Scientist: Our target is a molluscan protein containing an ADF-H domain, and the site is a patch of strands and adjoining loops. The binder is a nanobody, numbered sequentially rather than by an antibody scheme.

Target: MASGVAVSDECIRVYDEIKMGHQWLYIIYRVSEDLRTIIVEEKAGHDKTYQDFVARLKQAEAKRQCRYAVFDVRFIQNDVPQERLAFFLWSPDMATIKQKMIYTSSKQALRNKMRGIHAEIQCTEDSDLTMSNILERICSKYT

Starting nanobody: DVQLVESGGGLVQPGGSLRLSCAASESNFSGYIMAWYRQGPGEQRELVAVIFSSGVTIYADSVKGRFTISRDNAKNMVYLLMSNLRPEDTAVYYCNRAADGPWGQGTQVTVSS

Modelled complex:
Amino acid sequence: MASGVAVSDECIRVYDEIKMGHQWLYIIYRVSEDLRTIIVEEKAGHDKTYQDFVARLKQAEAKRQCRYAVFDVRFIQNDVPQERLAFFLWSPDMATIKQKMIYTSSKQALRNKMRGIHAEIQCTEDSDLTMSNILERICSKYT
Amino acid sequence: DVQLVESGGGLVQPGGSLRLSCAASESNFSGYIMAWYRQGPGEQRELVAVIFSSGVTIYADSVKGRFTISRDNAKNMVYLLMSNLRPEDTAVYYCNRAADGPWGQGTQVTVSS
């Protein structure tokens, strides 16, 4: 492990729920306050929206913190409807240096537990979080 | 390996309603995205309505507010309730697993002016 941060068993269980059953719209992960463990912060059902997801990321930004997330992106391409899991590293510019360092160094430990991610997206500012930008990155990754 | 049988089409007056049905012979039906497509005379097949495995629905702009897609996973059925029908809705309607695999025969919907 690059940082030595552990991944909680709940992170794996909840990821399997979104991957296998599309049970959740999104999952938000964070590093615990003692900086030793990646934990699930929130799992949200399909009654929520992308705007609700962005609002949760902005709450972390207000605390100068990073987050990881998985979002179940639904779209239509060439008249074919699709569902794709996108992994987010939310690393806002105002996050502390310590936050940015621990999230960057711990990412691979979490990602190693997440088979079936179609795109990994790093976001640092509001313009990175528009749905049109996310869709471009998901669709272009399969060329 | 998947059979999809559409039914419920017919001749209807403008402003009328029809309910289309799709029977699927799929063992893991609840895990699939299901969709209705249509093909008008001399036109390419186009997507009309989608129901995702989560139950979320999406519609083509031309039918939004008039058509409703639904599914019954216990019966392996997909439905399309069509209301306020217009002559331009005239087409053969097909259900499909997100344009995957073989197409059925479809069901003809004719809206007379």

How do they meet?

Colleague: All the structures and binding outcomes we discuss are computed, not measured. The nanobody's Ile33, Val50, Phe52 and Ala98 gather around target Pro81, and its Ser53 hydrogen-bonds to target Glu83. Framework residues Tyr37 and Leu47 hydrogen-bond to target Asp79. Each round edits the baseline, the best nanobody so far.

Scientist: What does F52Y do in CDR2?

Colleague: Predicted binding is weaker. Phe52 lies against target Arg74, Pro81 and Glu83. Tyrosine adds only a hydroxyl, which may be awkward to accommodate in this background, but the variant has no reliable pose to show why.

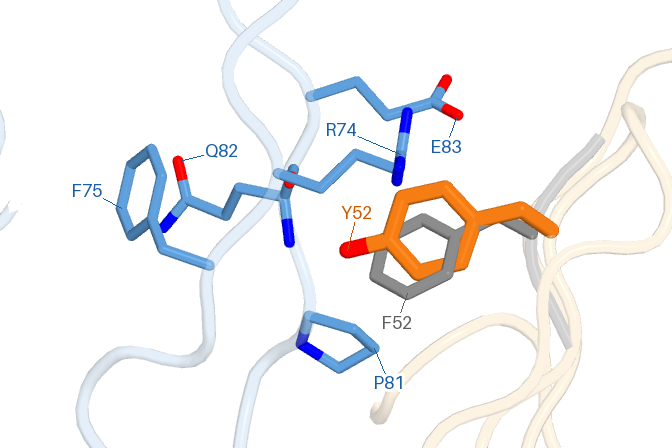
F52Y is overlaid on the baseline pose, with the old side chain gray, the new one orange, and target residues including Arg74, Pro81 and Glu83 blue. The close-ups each come from a single predicted structure, whose polar contacts are dashed; the description keeps to bonds found in a majority of the models.

Scientist: And A99F, in CDR3?

Colleague: Predicted affinity is much lower. Ala99 only grazes target Val80, and a rigid, hydrophobic ring may fit poorly at this edge.

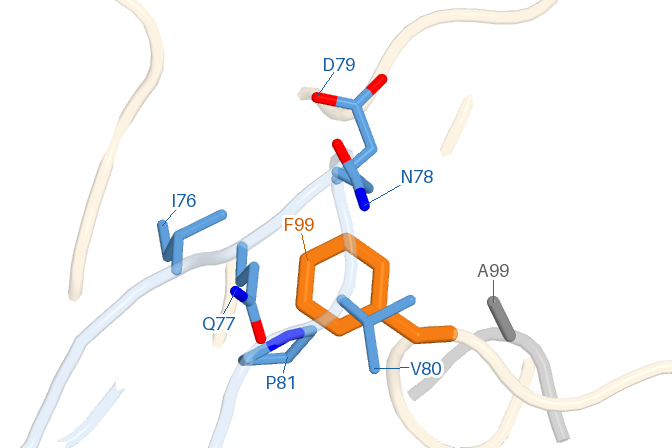
A99F is overlaid on the baseline pose near target Asp79, Val80 and Pro81.

Scientist: What about I33V+V50D+F52M?

Colleague: That is predicted to be very harmful. All three original residues touch target Pro81, with CDR1's Ile33 also reaching Gln82 and Glu83. Trimming this nonpolar cluster and inserting a charge could disrupt it, though the effects can't be separated.

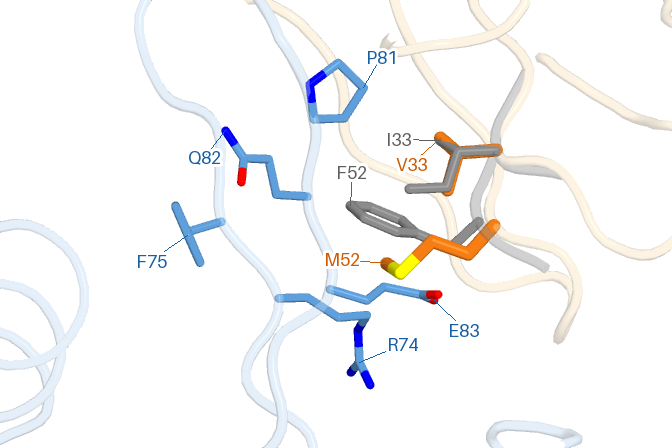
F52M and I33V are overlaid on the baseline pose near target Pro81, Gln82 and Glu83.

Scientist: How does A98Y fare?

Colleague: Predicted binding is far weaker. Ala98 in CDR3 rests its methyl group on target Pro81, where a broad ring may lack room.

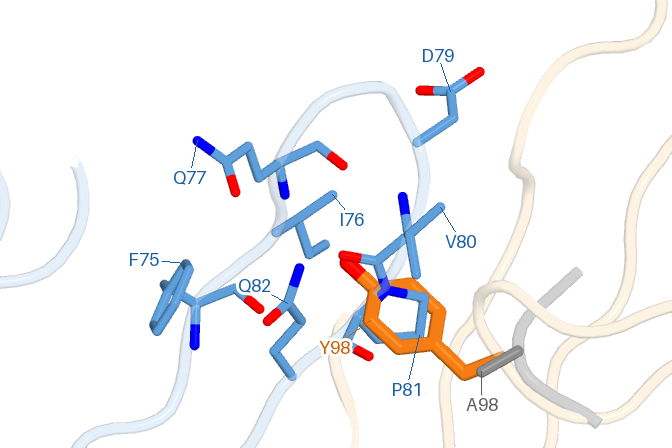
A98Y is superimposed on the baseline pose beside target Val80 and Pro81.

Scientist: And F52P?

Colleague: It gives much lower predicted affinity. Proline removes the aromatic face that meets target Arg74, Pro81 and Glu83, and may also distort the CDR2 backbone.

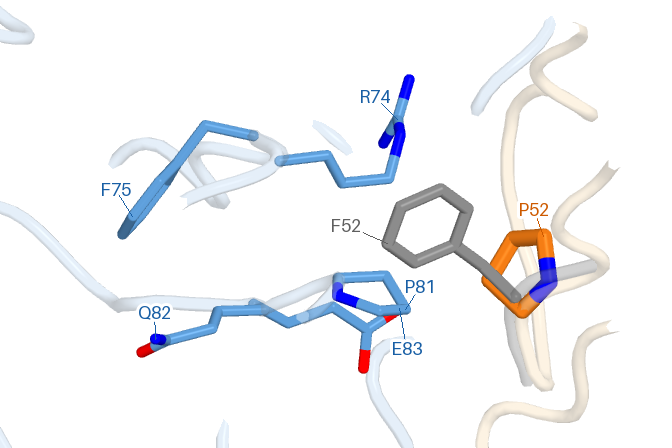
F52P is superimposed on the baseline pose beside target Arg74, Pro81 and Glu83.

Scientist: What happens with S53T+S54Y+V56R?

Colleague: These CDR2 edits are predicted to be very harmful together. Ser53 bonds to target Glu83, Ser54 touches target His46, and Val56 meets target His46 and Arg74. A disturbed hydrogen bond or repulsion between arginines could contribute, but the new contacts are uncertain.

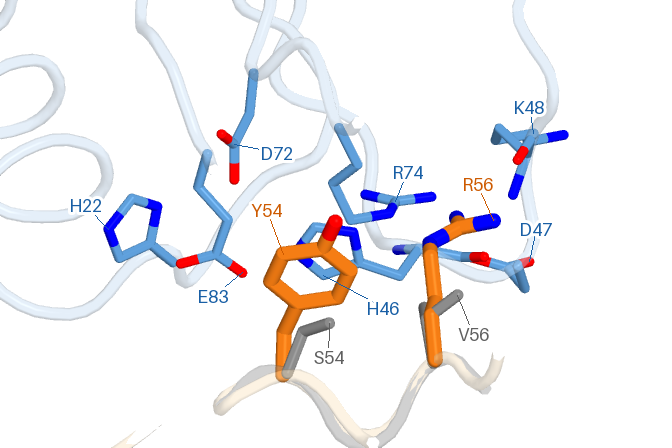
S54Y and V56R are overlaid on the baseline pose near target His22, His46 and Arg74.

Scientist: And A99L?

Colleague: Predicted binding is much weaker. As with phenylalanine, the slight contact with target Val80 seems a poor place for hydrophobic bulk.

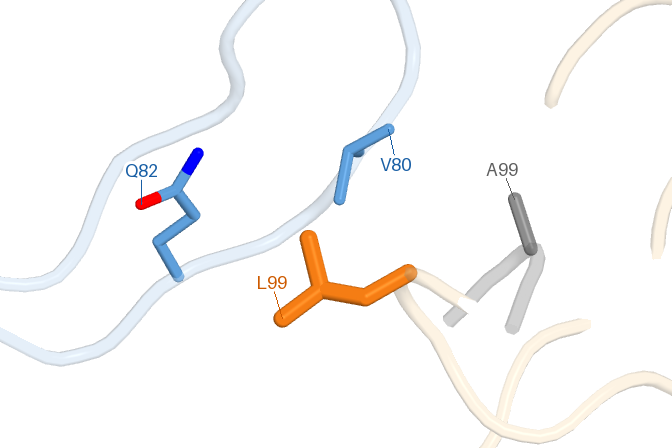
A99L is overlaid on the baseline pose near target Val80 and Gln82.

Scientist: What does the round with F52Y+I58D+A99R give?

Colleague: Predicted binding is stronger, and this becomes the baseline. Tyr52 keeps phenylalanine's contacts, Asp58 only brushes target Ile76 where Ile58 nestles against it, and Arg99 still just grazes target Val80. These contacts don't explain the gain. Since F52Y alone is predicted to be harmful, the charged residues or the combination presumably matter, but no single edit can take credit.

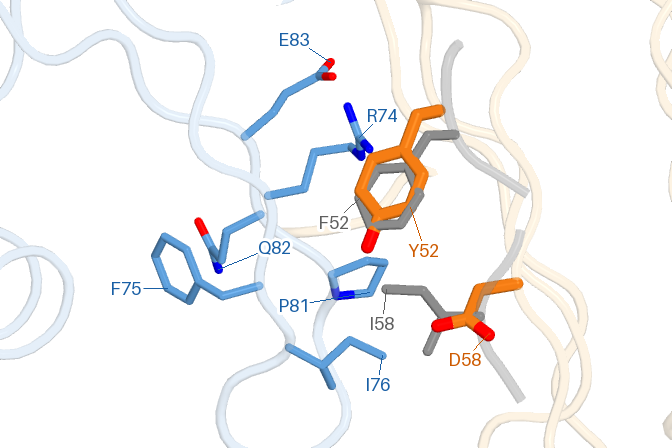
F52Y and I58D appear with target Arg74, Ile76, Pro81 and Glu83.

Scientist: From there, what about I33W+S54I+A98S?

Colleague: Predicted affinity is lower. Trp33 gains target Val80 and a hydrogen bond to Pro81's backbone, but gives up Gln82 and Glu83. Ile54 adds target Arg74 to serine's His22 and His46 contacts, and Arg99 settles against target Val80. Meanwhile, Ser98 loses alanine's hold on target Pro81, and Val56 leaves target His46 and Arg74. The losses may outweigh the gains.

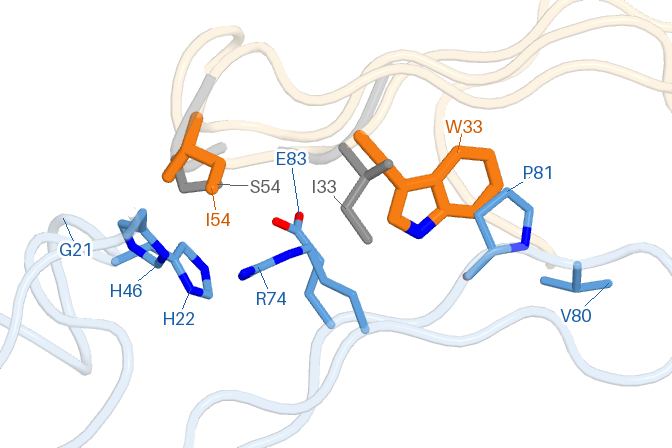
I33W and S54I appear with target His22, His46, Val80 and Pro81.

Scientist: And I33Y+Y52L+S53D?

Colleague: The set is predicted to be very harmful. It reshapes two nanobody contacts with target Pro81 and replaces the serine bonded to target Glu83 with a carboxylate that could repel it.

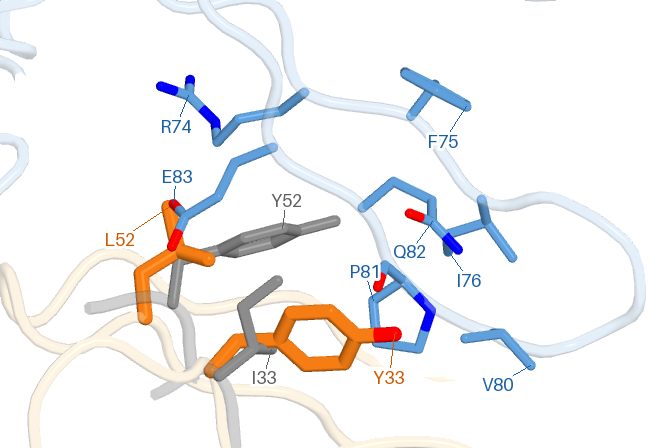
I33Y and Y52L are superimposed on the baseline pose beside target Pro81 and Glu83.

Scientist: How about I33F+Y52V+V56D?

Colleague: Predicted binding is far weaker. Val52 probably can't cover target Arg74, Pro81 and Glu83 as tyrosine does. Phe33 may crowd isoleucine's spot, while Asp56 puts a charge where valine meets target His46 and Arg74.

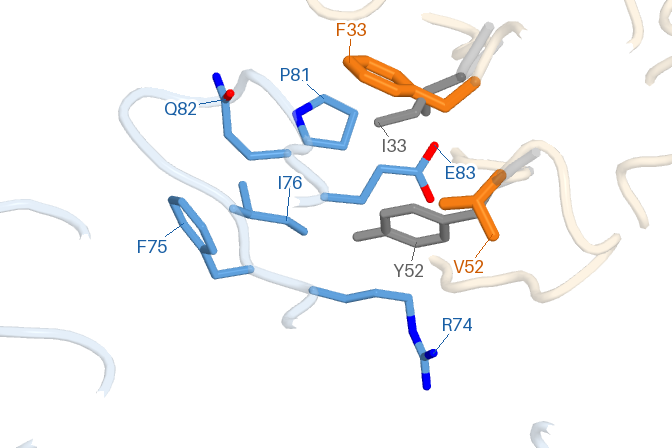
I33F and Y52V are overlaid on the baseline pose near target Arg74, Pro81 and Glu83.

Scientist: And I33W+V56E+A98V?

Colleague: Here predicted affinity is much lower. Enlarging both Ile33 and Ala98 may overfill the space around target Pro81. Glu56 could in principle pair with target Arg74, which valine touches, but no dependable pose supports that.

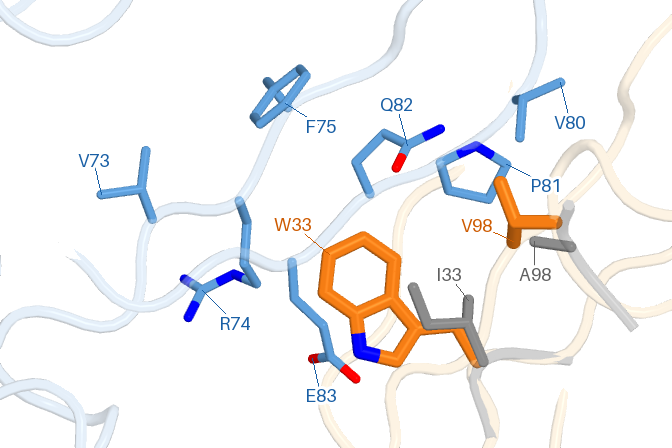
I33W and A98V are overlaid on the baseline pose near target Val80, Pro81 and Gln82.

Scientist: What comes of V50I+D58N+A98K?

Colleague: Much weaker predicted binding. Asp58 hardly reaches target Ile76, whereas Val50 and Ala98 both sit against target Pro81. Extra bulk and charge beside that nonpolar ring are plausible causes.

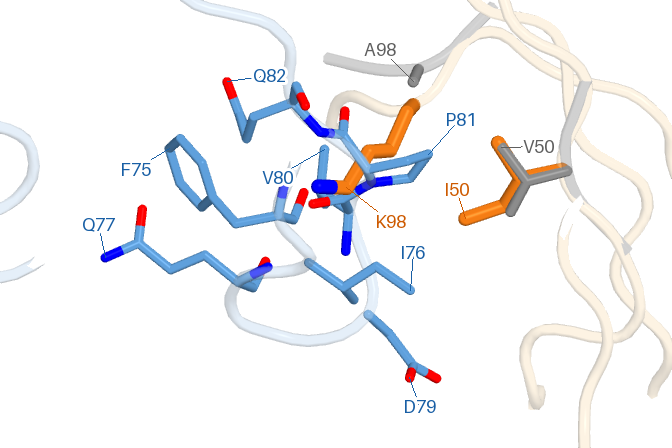
A98K and V50I are superimposed on the baseline pose beside target Ile76 and Pro81.

Scientist: And I33N+V50G+S54L?

Colleague: This is predicted to be very harmful. Asparagine and glycine would strip away hydrophobic cover that Ile33 and Val50 give target Pro81. The effect of replacing Ser54, beside target His22 and His46, can't be isolated.

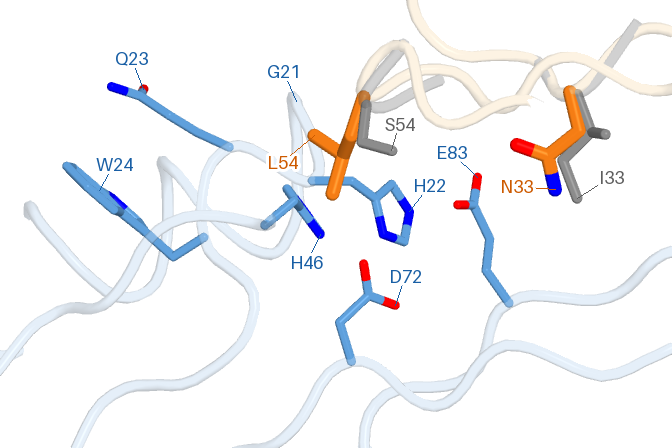
I33N and S54L are overlaid on the baseline pose near target His22, His46 and Glu83.

Scientist: What does A98M do?

Colleague: It is predicted to be harmless, with about the same result, so the baseline keeps alanine. Met98 loses the contact with target Pro81 and finds no steady replacement. Perhaps flexible methionine can turn aside where tyrosine cannot.

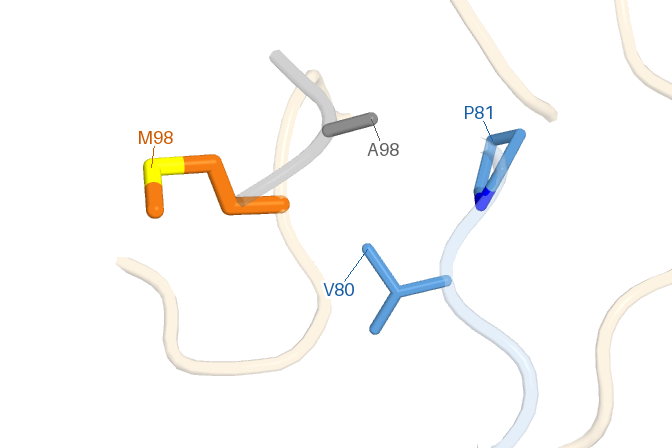
A98M appears with target Val80 and Pro81.

Scientist: How does Y52D+S53K+S54I fare?

Colleague: Predicted binding is much weaker. Asp52 removes the ring lying on target Arg74, Pro81 and Glu83 and would bring a negative charge near that glutamate. Lys53 lacks the hydroxyl that bonds to target Glu83, and Ile54 adds bulk beside target His22 and His46. Any of these could contribute, and there is no trustworthy pose to distinguish them.

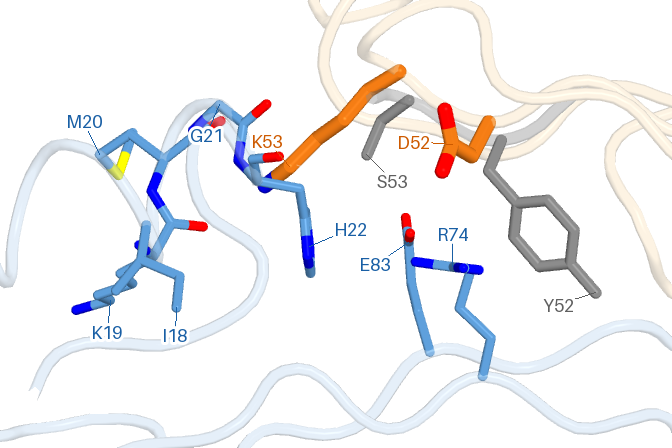
Y52D and S53K are superimposed on the baseline pose beside target His22, Arg74 and Glu83.

Scientist: And R99L?

Colleague: Predicted affinity is far lower. Arginine's faint contact with target Val80 doesn't explain so large an effect. Still, leucine now fares badly in two backgrounds, suggesting that this position tolerates a long, charged side chain better than a bulky hydrophobic one.

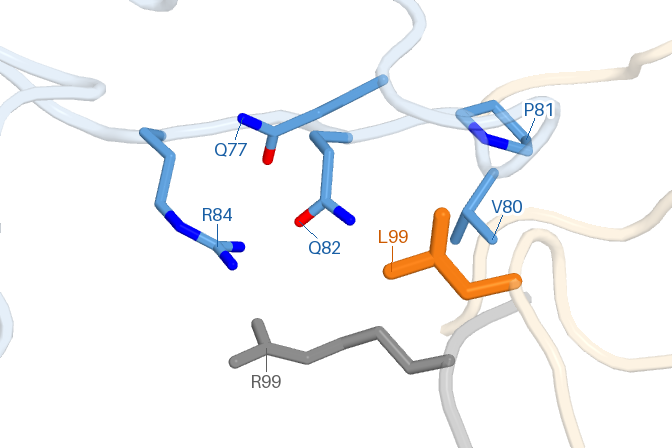
R99L is overlaid on the baseline pose near target Val80, Pro81 and Gln82.

Scientist: What about Y52W?

Colleague: It is predicted to be helpful, and joins the baseline. Trp52 keeps tyrosine's contacts with target Arg74, Pro81 and Glu83 and extends to Phe75, Ile76 and Gln82. Next door, the nanobody's Ser53 gains a contact with target His22 and a hydrogen bond from its own backbone to target Glu83. The larger indole probably spans the two target strands more fully, and may help seat the neighboring part of CDR2.

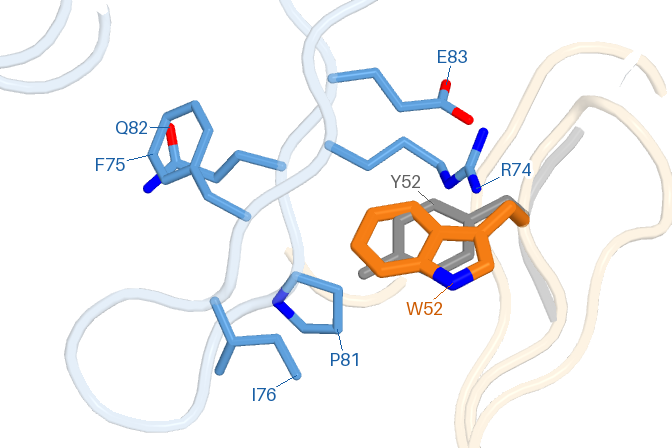
Y52W appears with target Arg74, Phe75, Ile76, Pro81, Gln82 and Glu83.

Scientist: Which design comes out best overall?

Colleague: The one carrying F52W+I58D+A99R relative to the start. Its predicted binding is far stronger than the starting nanobody's, though confidence in the modelled interface is only moderate.

Final nanobody: DVQLVESGGGLVQPGGSLRLSCAASESNFSGYIMAWYRQGPGEQRELVAVIWSSGVTDYADSVKGRFTISRDNAKNMVYLLMSNLRPEDTAVYYCNRARDGPWGQGTQVTVSS

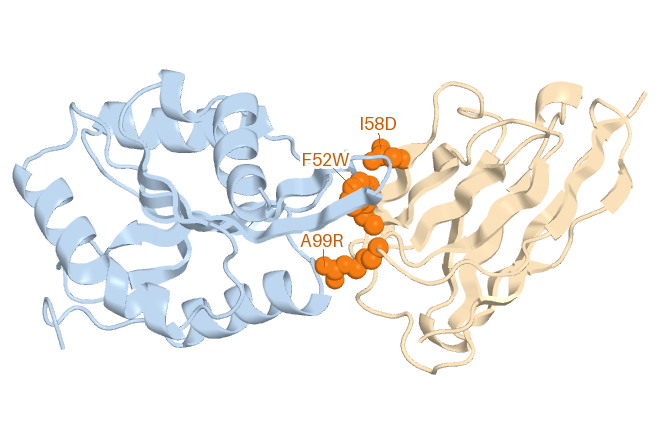
The final complex shows the target in pale blue and the nanobody in pale orange, with the side chains changed by F52W+I58D+A99R as orange spheres.

Scientist: So what does this target want from a binder?

Colleague: The predictions favor nonpolar cover around target Pro81, led by a large aromatic at nanobody position 52, where tryptophan does best of those tried. They favor keeping the aliphatic Ile33 and Val50 beside it, Ser53 for its hydrogen bonds to target Glu83, and the compact Ser54 and Val56 near target His46, although those positions change only in combinations. Position 98 accepts small alanine or flexible methionine. Framework Tyr37 and Leu47 hold target Asp79 and go untested. At the edges, Asp58 and Arg99 belong to the favored combination, for reasons the contacts leave open.

The predictions argue against losing the aromatic ring at 52, adding one at 98, or placing hydrophobic bulk at 99. With less certainty, they also disfavor new charges around target Pro81 and acidic side chains facing target Glu83.